Client: The target is a Bacillota protein containing an RNA polymerase sigma-70 region 2 domain: MEFVSKAKRGDIKAFEYLINLEKDKLYRLAFTYVKNEEDALEIFQETVTKALEKISGLKNEQYFSTWITKILINTSMDHLNVKKIKTLG

The starting design is a 65-residue minibinder: PYSKADTVSVKVYVLEIAIEIAVERGMPAEDIIAIVDGVIDKDPTLSGYREYFARLARRLAREAQ

Modelled complex:
């Protein structure tokens, strides 16, 4: 909780600490969606960048893990949709 | 509240983490480097880090032996 509050106020080290706690889960989940190391790494990086932009709006700080996981899932689905469109075109 | 420099710092940290995970999974350093280079090619803010990540991947792979 304290780290989430600090990250919301711009403490980059607190944010990095939170990401370190989630890293294995998030990366593994991205890989489950795309089955490709390059795409999984890209999804992970994009997820963390989006989280950095949006964390100031996270109202219920005890849900950080669920919240960032939802960002990852949405990012993964967007990535799959772009690939689907390119394949059909 | 985060600056452009903070954003680059986070991107570098995330790639360091990804390299560590890939090494733990037994991926050869040269395969890791190829993947990381692909990410860097898409993001000019990371262009100066190519050699840094290559050396990190090789070092961590050596240490894992």
């Amino acid at each position: 909780m304290e780290f989430v509050s600090k990250a919301k106020r711009g403490d980059i080290k607190a944010f990095e600490y939170l990401i370190n706690l989630e890293k294995d889960k998030l990366y593994r989940l991205a890989f489950t969606y795309v089955k490709n190391e390059e795409d999984a790494l890209e999804i992970f990086q994009e997820t963390v960048t989006k989280a950095l932009e949006k964390i100031s709006g996270l109202k219920n700080e005890q849900y950080f893990s669920t919240w960032i996981t939802k960002i990852l899932i949405n990012t993964s689905m967007d990535h799959l949709n772009v690939k689907k469109i390119k394949t059909l075109g | 509240p985060y600056s452009k420099a903070d954003t680059v710092s986070v991107k570098v940290y995330v790639l360091e983490i990804a390299i560590e995970i890939a090494v733990e999974r037994g991926m050869p350093a040269e395969d890791i480097i190829a993947i990381v280079d692909g990410v860097i090619d898409k993001d000019p803010t990371l262009s100066g880090y190519r050699e840094y990540f290559a050396r990190l991947a090789r070092r961590l792979a050596r240490e894992a032996q």

Where do they meet?

Consultant: The binder's first helix lies along a mostly helical site, covering the target's nonpolar Ile12, Phe15, Leu41, Phe44, Val48 and Leu52. Its second helix meets target Glu37, Glu38 and Glu42, and its opening loop rests by target Gly10. All structures and outcomes here are computed by a model, not measured.

Client: The first trial puts isoleucine in place of Val10, which touches target Ile12, Phe15 and Leu52, and aspartate in place of Ile17, which touches target Lys23 and Phe44. How does it fare?

Consultant: It ranks better and becomes the parent sequence, the running best against which new trials are compared. Ile10 meets target Phe15, Glu16 and Val48, while Asp17 gives up target Phe44 and forms a salt bridge with Lys23. Fuller packing at position 10 may help, but neither replacement is isolated.

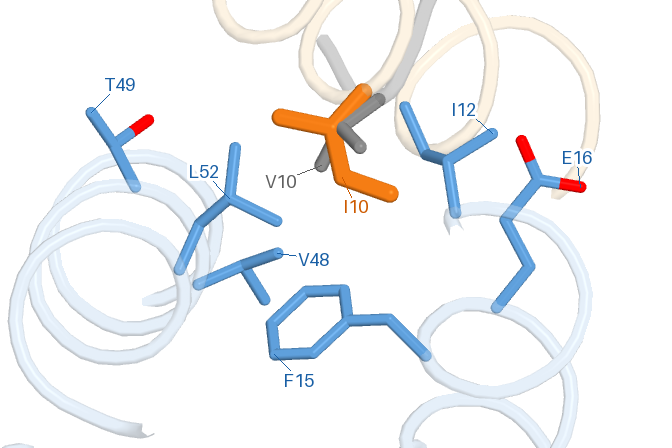
Isoleucine in place of Val10 near target Phe15 and Val48, with the old side chain gray, the new one orange and target residues blue. Dashes in these pictures mark polar contacts in a single prediction; the text counts only contacts that most of the models share.

Client: What about lysine in place of Val14, which sits against target Phe44, Gln45 and Val48, with threonine in place of Asp17, the partner of target Lys23?

Consultant: That ranks far worse, with no reliable binding arrangement. Burying a charge in a largely nonpolar patch is probably costly, and threonine cannot keep the salt bridge.

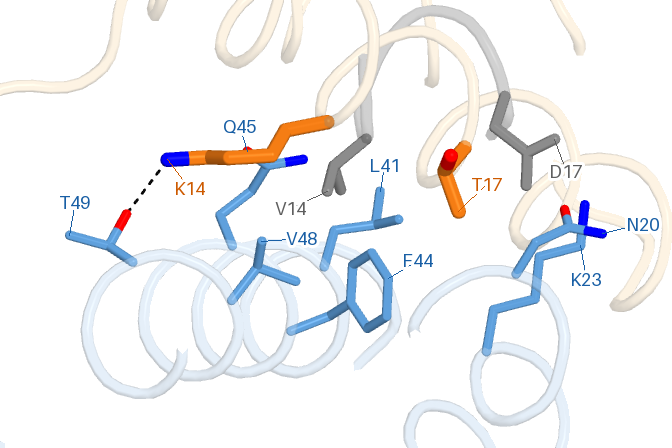
Lysine in place of Val14 and threonine in place of Asp17, near target Lys23, Phe44 and Val48.

Client: Binder Tyr2 hydrogen-bonds to the target backbone at Ala7 and Asp11 and touches Gly10, Ile12 and Leu52 there. Suppose methionine goes in place of Tyr2, and glutamine in place of Val14, beside target Phe44?

Consultant: The variant underperforms badly in silico, and its placement is uncertain. Losing the ring, adding a polar amide at position 14, or both could be responsible.

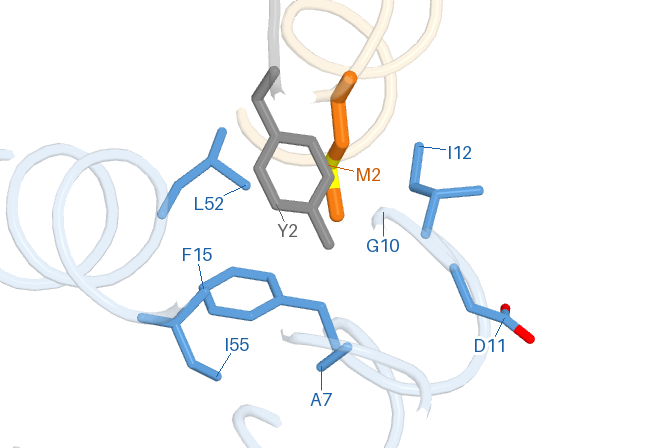
Methionine in place of Tyr2, near target Gly10, Ile12 and Leu52.

Client: And alanine in place of Pro1, which rests on target Arg9 and Gly10, with proline in place of Asp6, which touches target Ile12?

Consultant: This is expected to be a much weaker binder. No dependable contacts emerge, though proline, lacking a backbone amide hydrogen, may disturb the first helix.

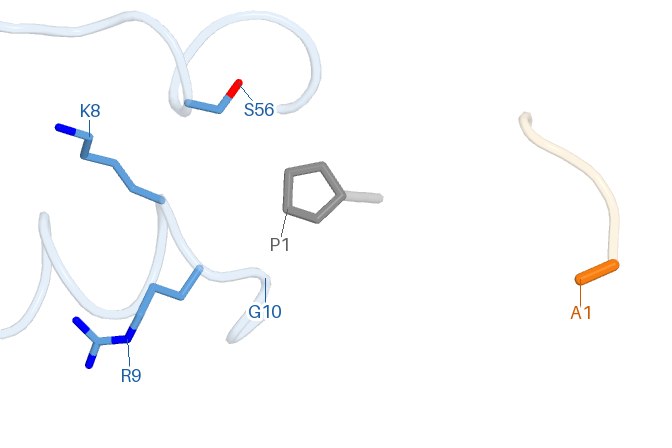
Alanine in place of Pro1, overlaid on the parent's pose near target Arg9 and Gly10.

Client: Take threonine in place of Tyr2, at the target's Gly10 loop, and leucine in place of Lys42, which pairs with target Glu38, Asp39 and Glu42.

Consultant: Together they are predicted to be very harmful, leaving the complex unresolved. Threonine presumably covers less surface than tyrosine, and leucine offers the acidic patch no opposite charge.

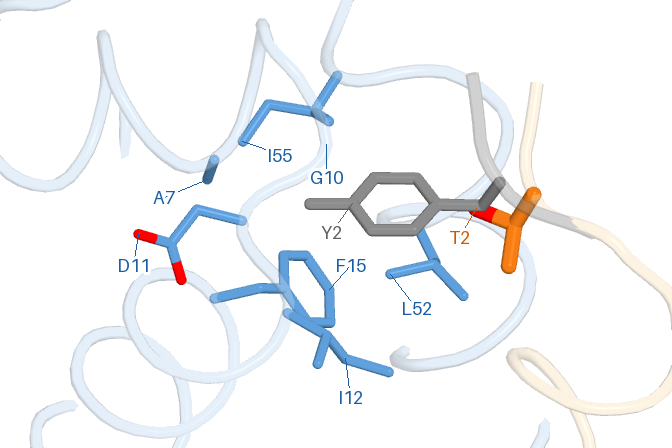
Threonine in place of Tyr2, overlaid on the parent's pose near target Asp11 and Ile12.

Client: How about alanine in place of Ile10, against target Phe15, Glu16 and Val48, plus arginine in place of Tyr13, against target Glu16?

Consultant: It ranks far worse and cannot be placed with confidence. Alanine may leave a hollow in the interface, and flexible arginine may be a poor substitute for a flat ring.

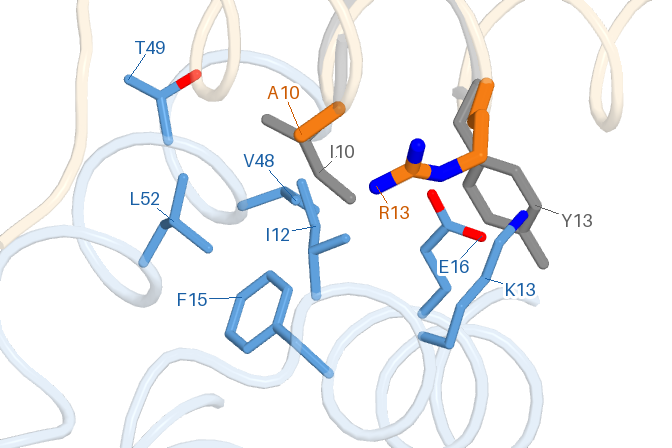
Alanine in place of Ile10 and arginine in place of Tyr13, overlaid on the parent's pose near target Phe15 and Glu16.

Client: What if arginine in place of Tyr13, by target Glu16, comes with arginine in place of Gly38, which grazes target Glu38?

Consultant: Much weaker binding is predicted, with no trustworthy geometry. Both positions face acidic residues, so the parent's contacts do not readily explain this.

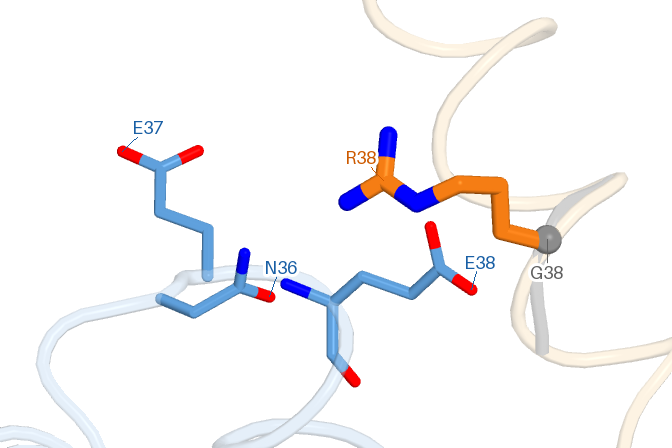
Arginine in place of Gly38, overlaid on the parent's pose near target Glu37 and Glu38.

Client: Next is phenylalanine in place of Ala18, which touches target Leu41, and tyrosine in place of Ala22, which has no consistent target contact.

Consultant: This greatly outperforms the parent sequence in silico, and both replacements carry forward. Phe18 touches target Tyr27 as well as Leu41, while Tyr22 brushes target Tyr27 and Glu37. The rings plausibly extend the covered surface, though their shares are unclear.

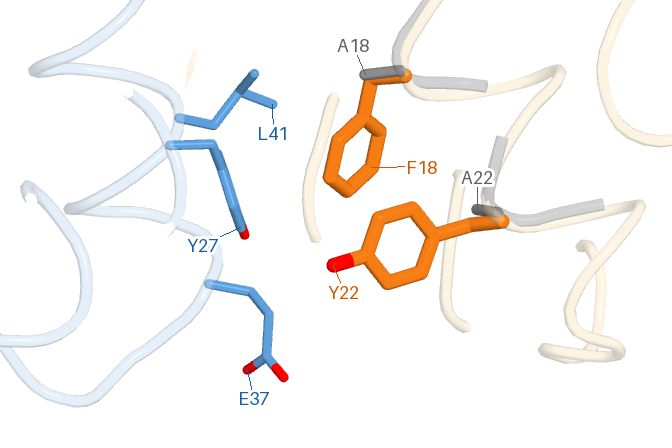
Phenylalanine in place of Ala18 and tyrosine in place of Ala22, near target Tyr27, Glu37 and Leu41.

Client: Then isoleucine in place of Asp17, paired with target Lys23, and alanine in place of Phe18, against target Tyr27 and Leu41?

Consultant: Restoring these starting residues ranks far better, giving a new parent sequence that keeps Ile10 and Tyr22. Ile17 lies against target Lys23 and Phe44, and Ala18 against target Leu41. Binder Tyr22 now hydrogen-bonds to target Tyr27, and binder Met27 regains target Glu37. Renewed nonpolar packing may help, as may extra room for Tyr22 to settle.

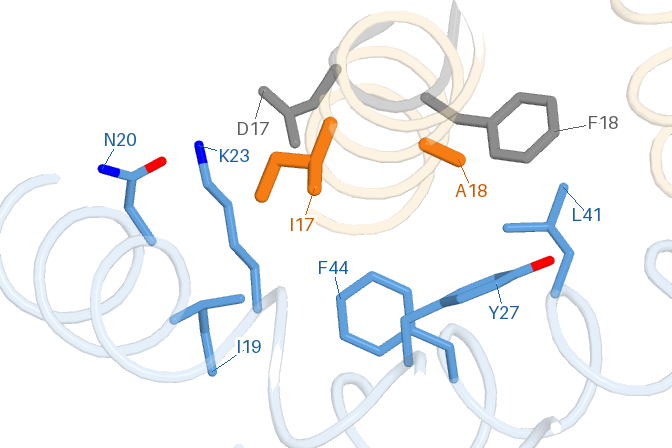
Isoleucine in place of Asp17 and alanine in place of Phe18, near target Lys23, Leu41 and Phe44.

Client: What happens with aspartate in place of Tyr13, on target Glu16, and arginine in place of Gly38, just reaching target Glu38?

Consultant: The pair is predicted to be very harmful. Arg38 forms a salt bridge with target Glu38, but Asp13 brings a negative charge close to target Glu16, and binder Pro1 loses target Arg9. Repulsion and the missing ring may outweigh the new bridge.

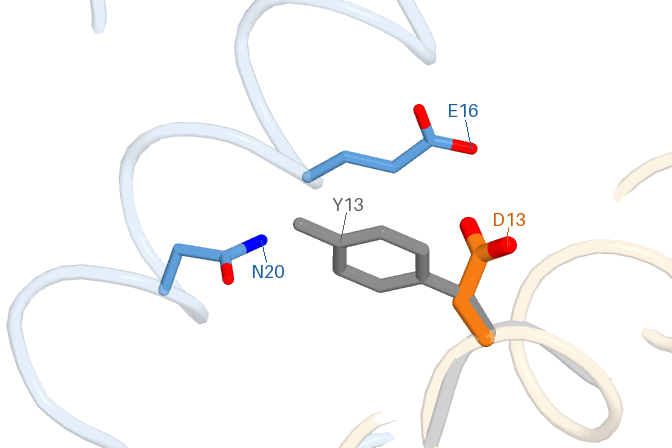
Aspartate in place of Tyr13, near target Glu16 and Asn20.

Client: Consider glutamine in place of Pro1, on target Arg9 and Gly10, with histidine in place of Ile35, on target Glu37 and Glu38.

Consultant: That ranks worse. Gln1 only skims target Lys8, Arg9 and Gly10, and His35 retains just target Glu37. Looser packing at either spot could account for it.

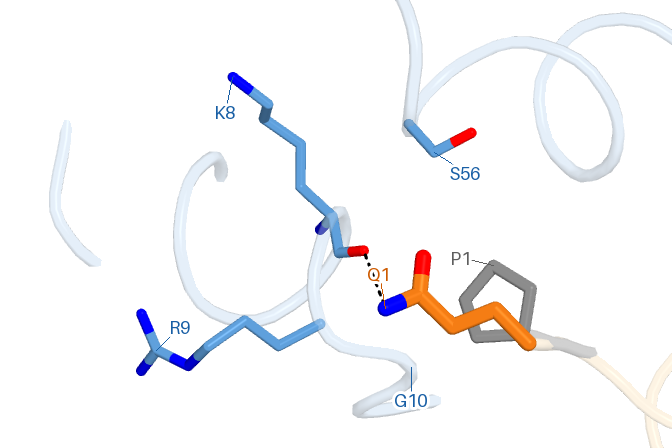
Glutamine in place of Pro1, near target Lys8, Arg9 and Gly10.

Client: And aspartate in place of Glu20, which lightly touches target Lys23, with methionine in place of Ile21, which leans on target Tyr27?

Consultant: These are predicted to be harmless, but the parent sequence stays. Asp20 makes no lasting contact, Met21 reaches target Lys23 and Tyr27, and binder Lys42 loses its packing against target Glu42. Position 20 seems peripheral, and methionine preserves the nonpolar character of position 21.

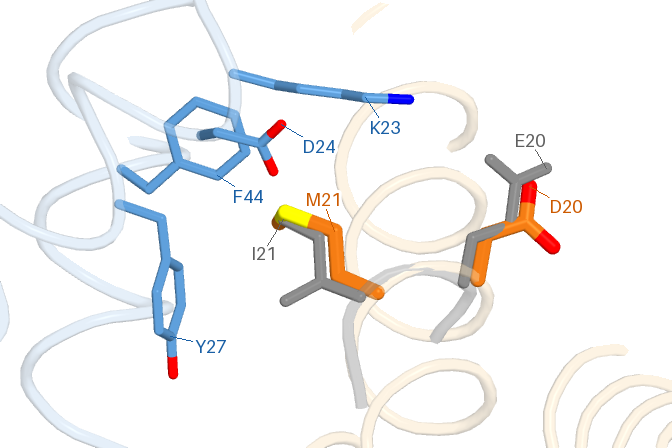
Methionine in place of Ile21 and aspartate in place of Glu20, near target Lys23 and Tyr27.

Client: What of phenylalanine in place of Tyr2, with its hydrogen bonds to the target backbone, and arginine in place of Lys11, which contacts target Gln45 and Thr49?

Consultant: The ranking is about level, so neither is kept. Phe2 loses those bonds but still covers target Gly10, Ile12 and Leu52. Arg11 keeps a backbone hydrogen bond to target Gln45 and adds side-chain bonds to it and Thr49. Either the ring matters more than the hydroxyl, or gains offset losses.

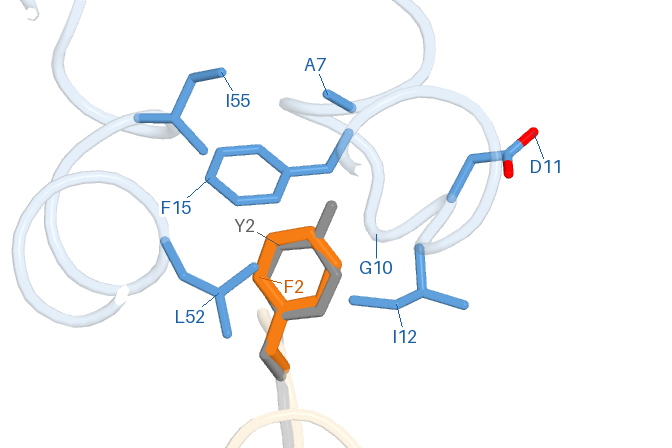
Phenylalanine in place of Tyr2, near target Ala7, Asp11 and Ile12.

Client: Suppose tryptophan goes in place of Val14, amid target Phe44, Gln45 and Val48, and histidine in place of Ile35, beside target Glu37 and Glu38.

Consultant: A far weaker binder is expected, with no well-defined fit. Tryptophan is probably too large for valine's space, although His35 also appears in an earlier unfavorable pair.

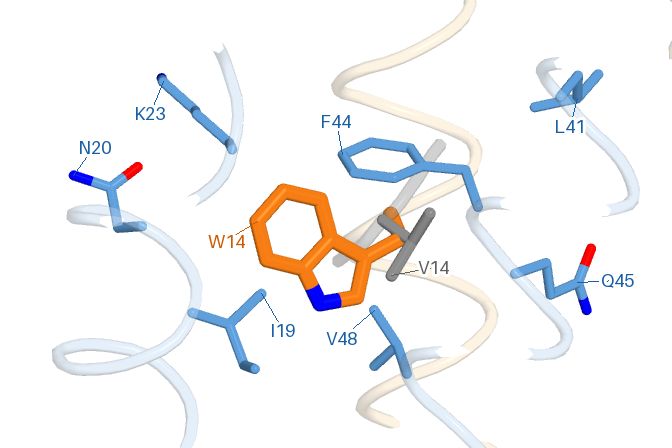
Tryptophan in place of Val14, near target Phe44, Gln45 and Val48.

Client: How about threonine in place of Ser9, which grazes target Ile12 and Glu16, and alanine in place of Met27, which touches target Glu37?

Consultant: It ranks about the same and is not carried forward. Thr9 settles against target Ile12, Ala27 has no stable contact, and binder Ile35 loses target Glu38. These contacts may be minor, or the changes may cancel.

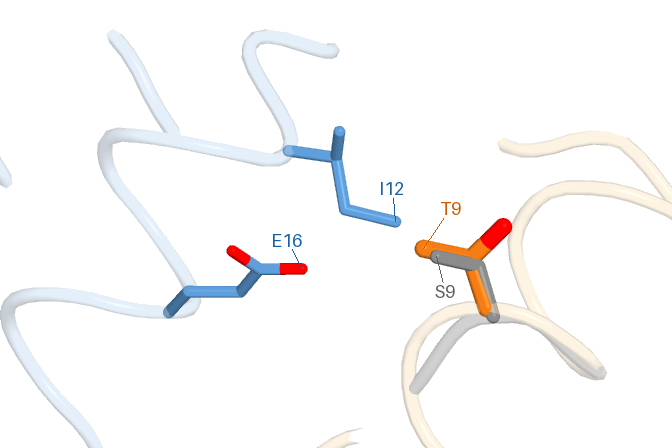
Threonine in place of Ser9, near target Ile12 and Glu16.

Client: And leucine in place of Asp6, by target Ile12, with arginine in place of Ile21, by target Tyr27?

Consultant: This underperforms in silico. Both new residues keep those partners, but binder Pro1 loses target Arg9 and Gly10, and binder Tyr2 loses its bond to target Asp11. A shifted opening loop could be the cost, as could the charge at position 21.

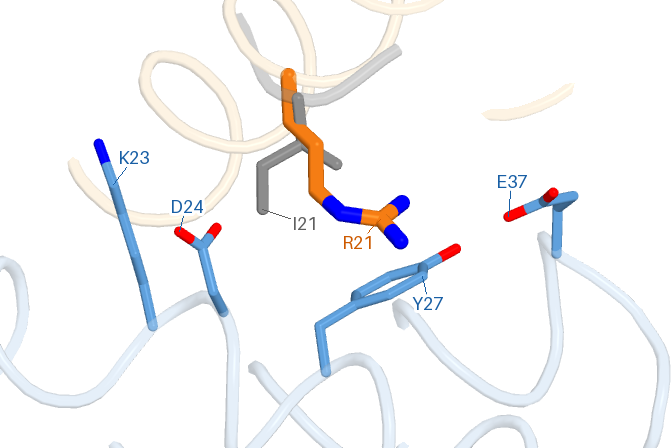
Arginine in place of Ile21, near target Lys23 and Tyr27.

Client: What about leucine in place of Ile21, on target Tyr27, and tyrosine in place of Asp43, which just reaches target Gln45?

Consultant: Predicted binding is essentially unchanged, and the parent sequence stands. Leu21 meets target Lys23 and Tyr27, and Tyr43 rests on target Gln45, while binder Lys42 loses its bridge to target Glu38. Position 21 again seems to accept a similar nonpolar residue.

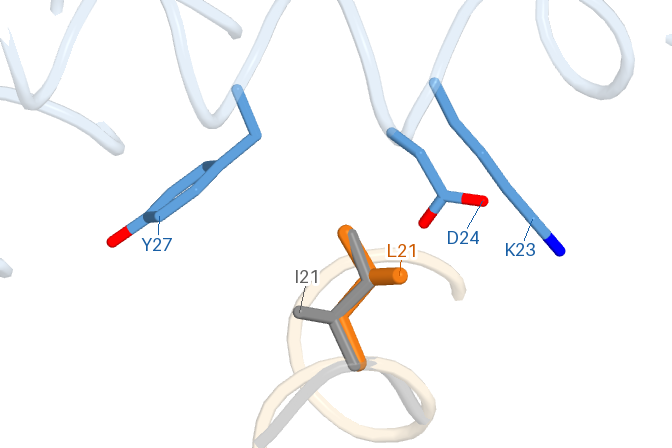
Leucine in place of Ile21, near target Lys23, Asp24 and Tyr27.

Client: Take glutamine in place of Tyr13, against target Glu16, and phenylalanine in place of Val14, against target Phe44, Gln45 and Val48.

Consultant: That ranks far worse and yields no credible arrangement. Phenylalanine may crowd position 14 despite being nonpolar, and losing the ring at position 13 may contribute.

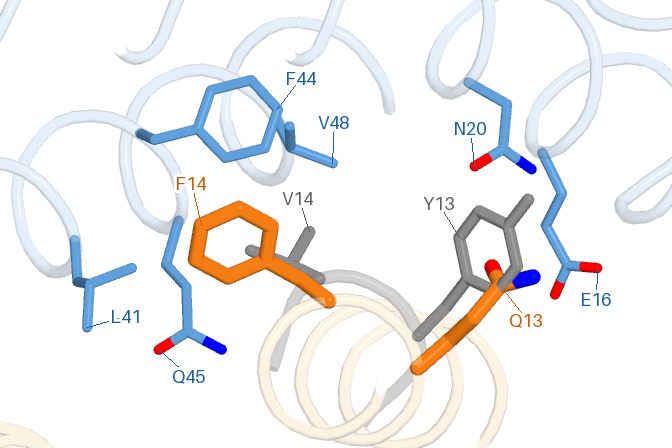
Phenylalanine in place of Val14 and glutamine in place of Tyr13, near target Glu16 and Phe44.

Client: And arginine in place of Tyr2, by target Ile12 and Leu52, with histidine in place of Val14, by target Phe44 and Val48?

Consultant: The combination is predicted to be very harmful, and its contacts are uncertain. Both replacements bring polar groups toward nonpolar surfaces, which likely suits neither spot.

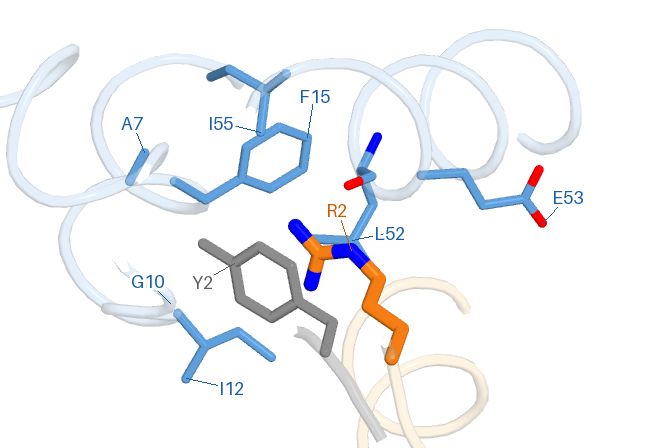
Arginine in place of Tyr2, overlaid on the parent's pose near target Ile12 and Leu52.

Client: Which design ranks best overall?

Consultant: The parent sequence from the ninth trial: PYSKADTVSIKVYVLEIAIEIYVERGMPAEDIIAIVDGVIDKDPTLSGYREYFARLARRLAREAQ

With isoleucine in place of Val10 and tyrosine in place of Ala22, it ranks far better than the start, and its interface is confidently predicted.

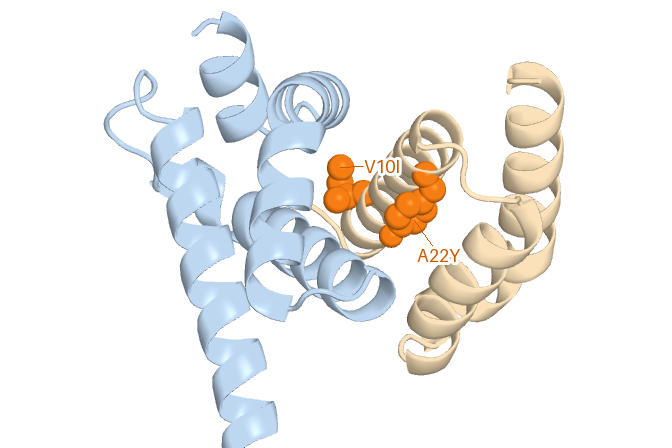
The whole final complex, with the target pale blue, the binder pale orange and side chains that differ from the start as orange spheres.

Client: So what does this target want from a binder?

Consultant: The predictions favor a closely fitted nonpolar face on the first helix: Ile10 against target Ile12, Phe15, Val48 and Leu52, Val14 and Ile17 around target Phe44, and Leu15 and a small Ala18 on target Leu41. Flanking it, they favor an aromatic ring at position 2, Tyr13 over target Glu16, a medium nonpolar residue at 21, and Tyr22 hydrogen-bonded to target Tyr27. On the second helix, Ile35 supplies packing and Lys42 a positive charge for the acidic patch.

They disfavor bulky or polar residues at 14, losing the rings at 2 or 13, alanine at 10, and proline within the first helix. Because every trial pairs its replacements, these preferences for individual positions remain inferences.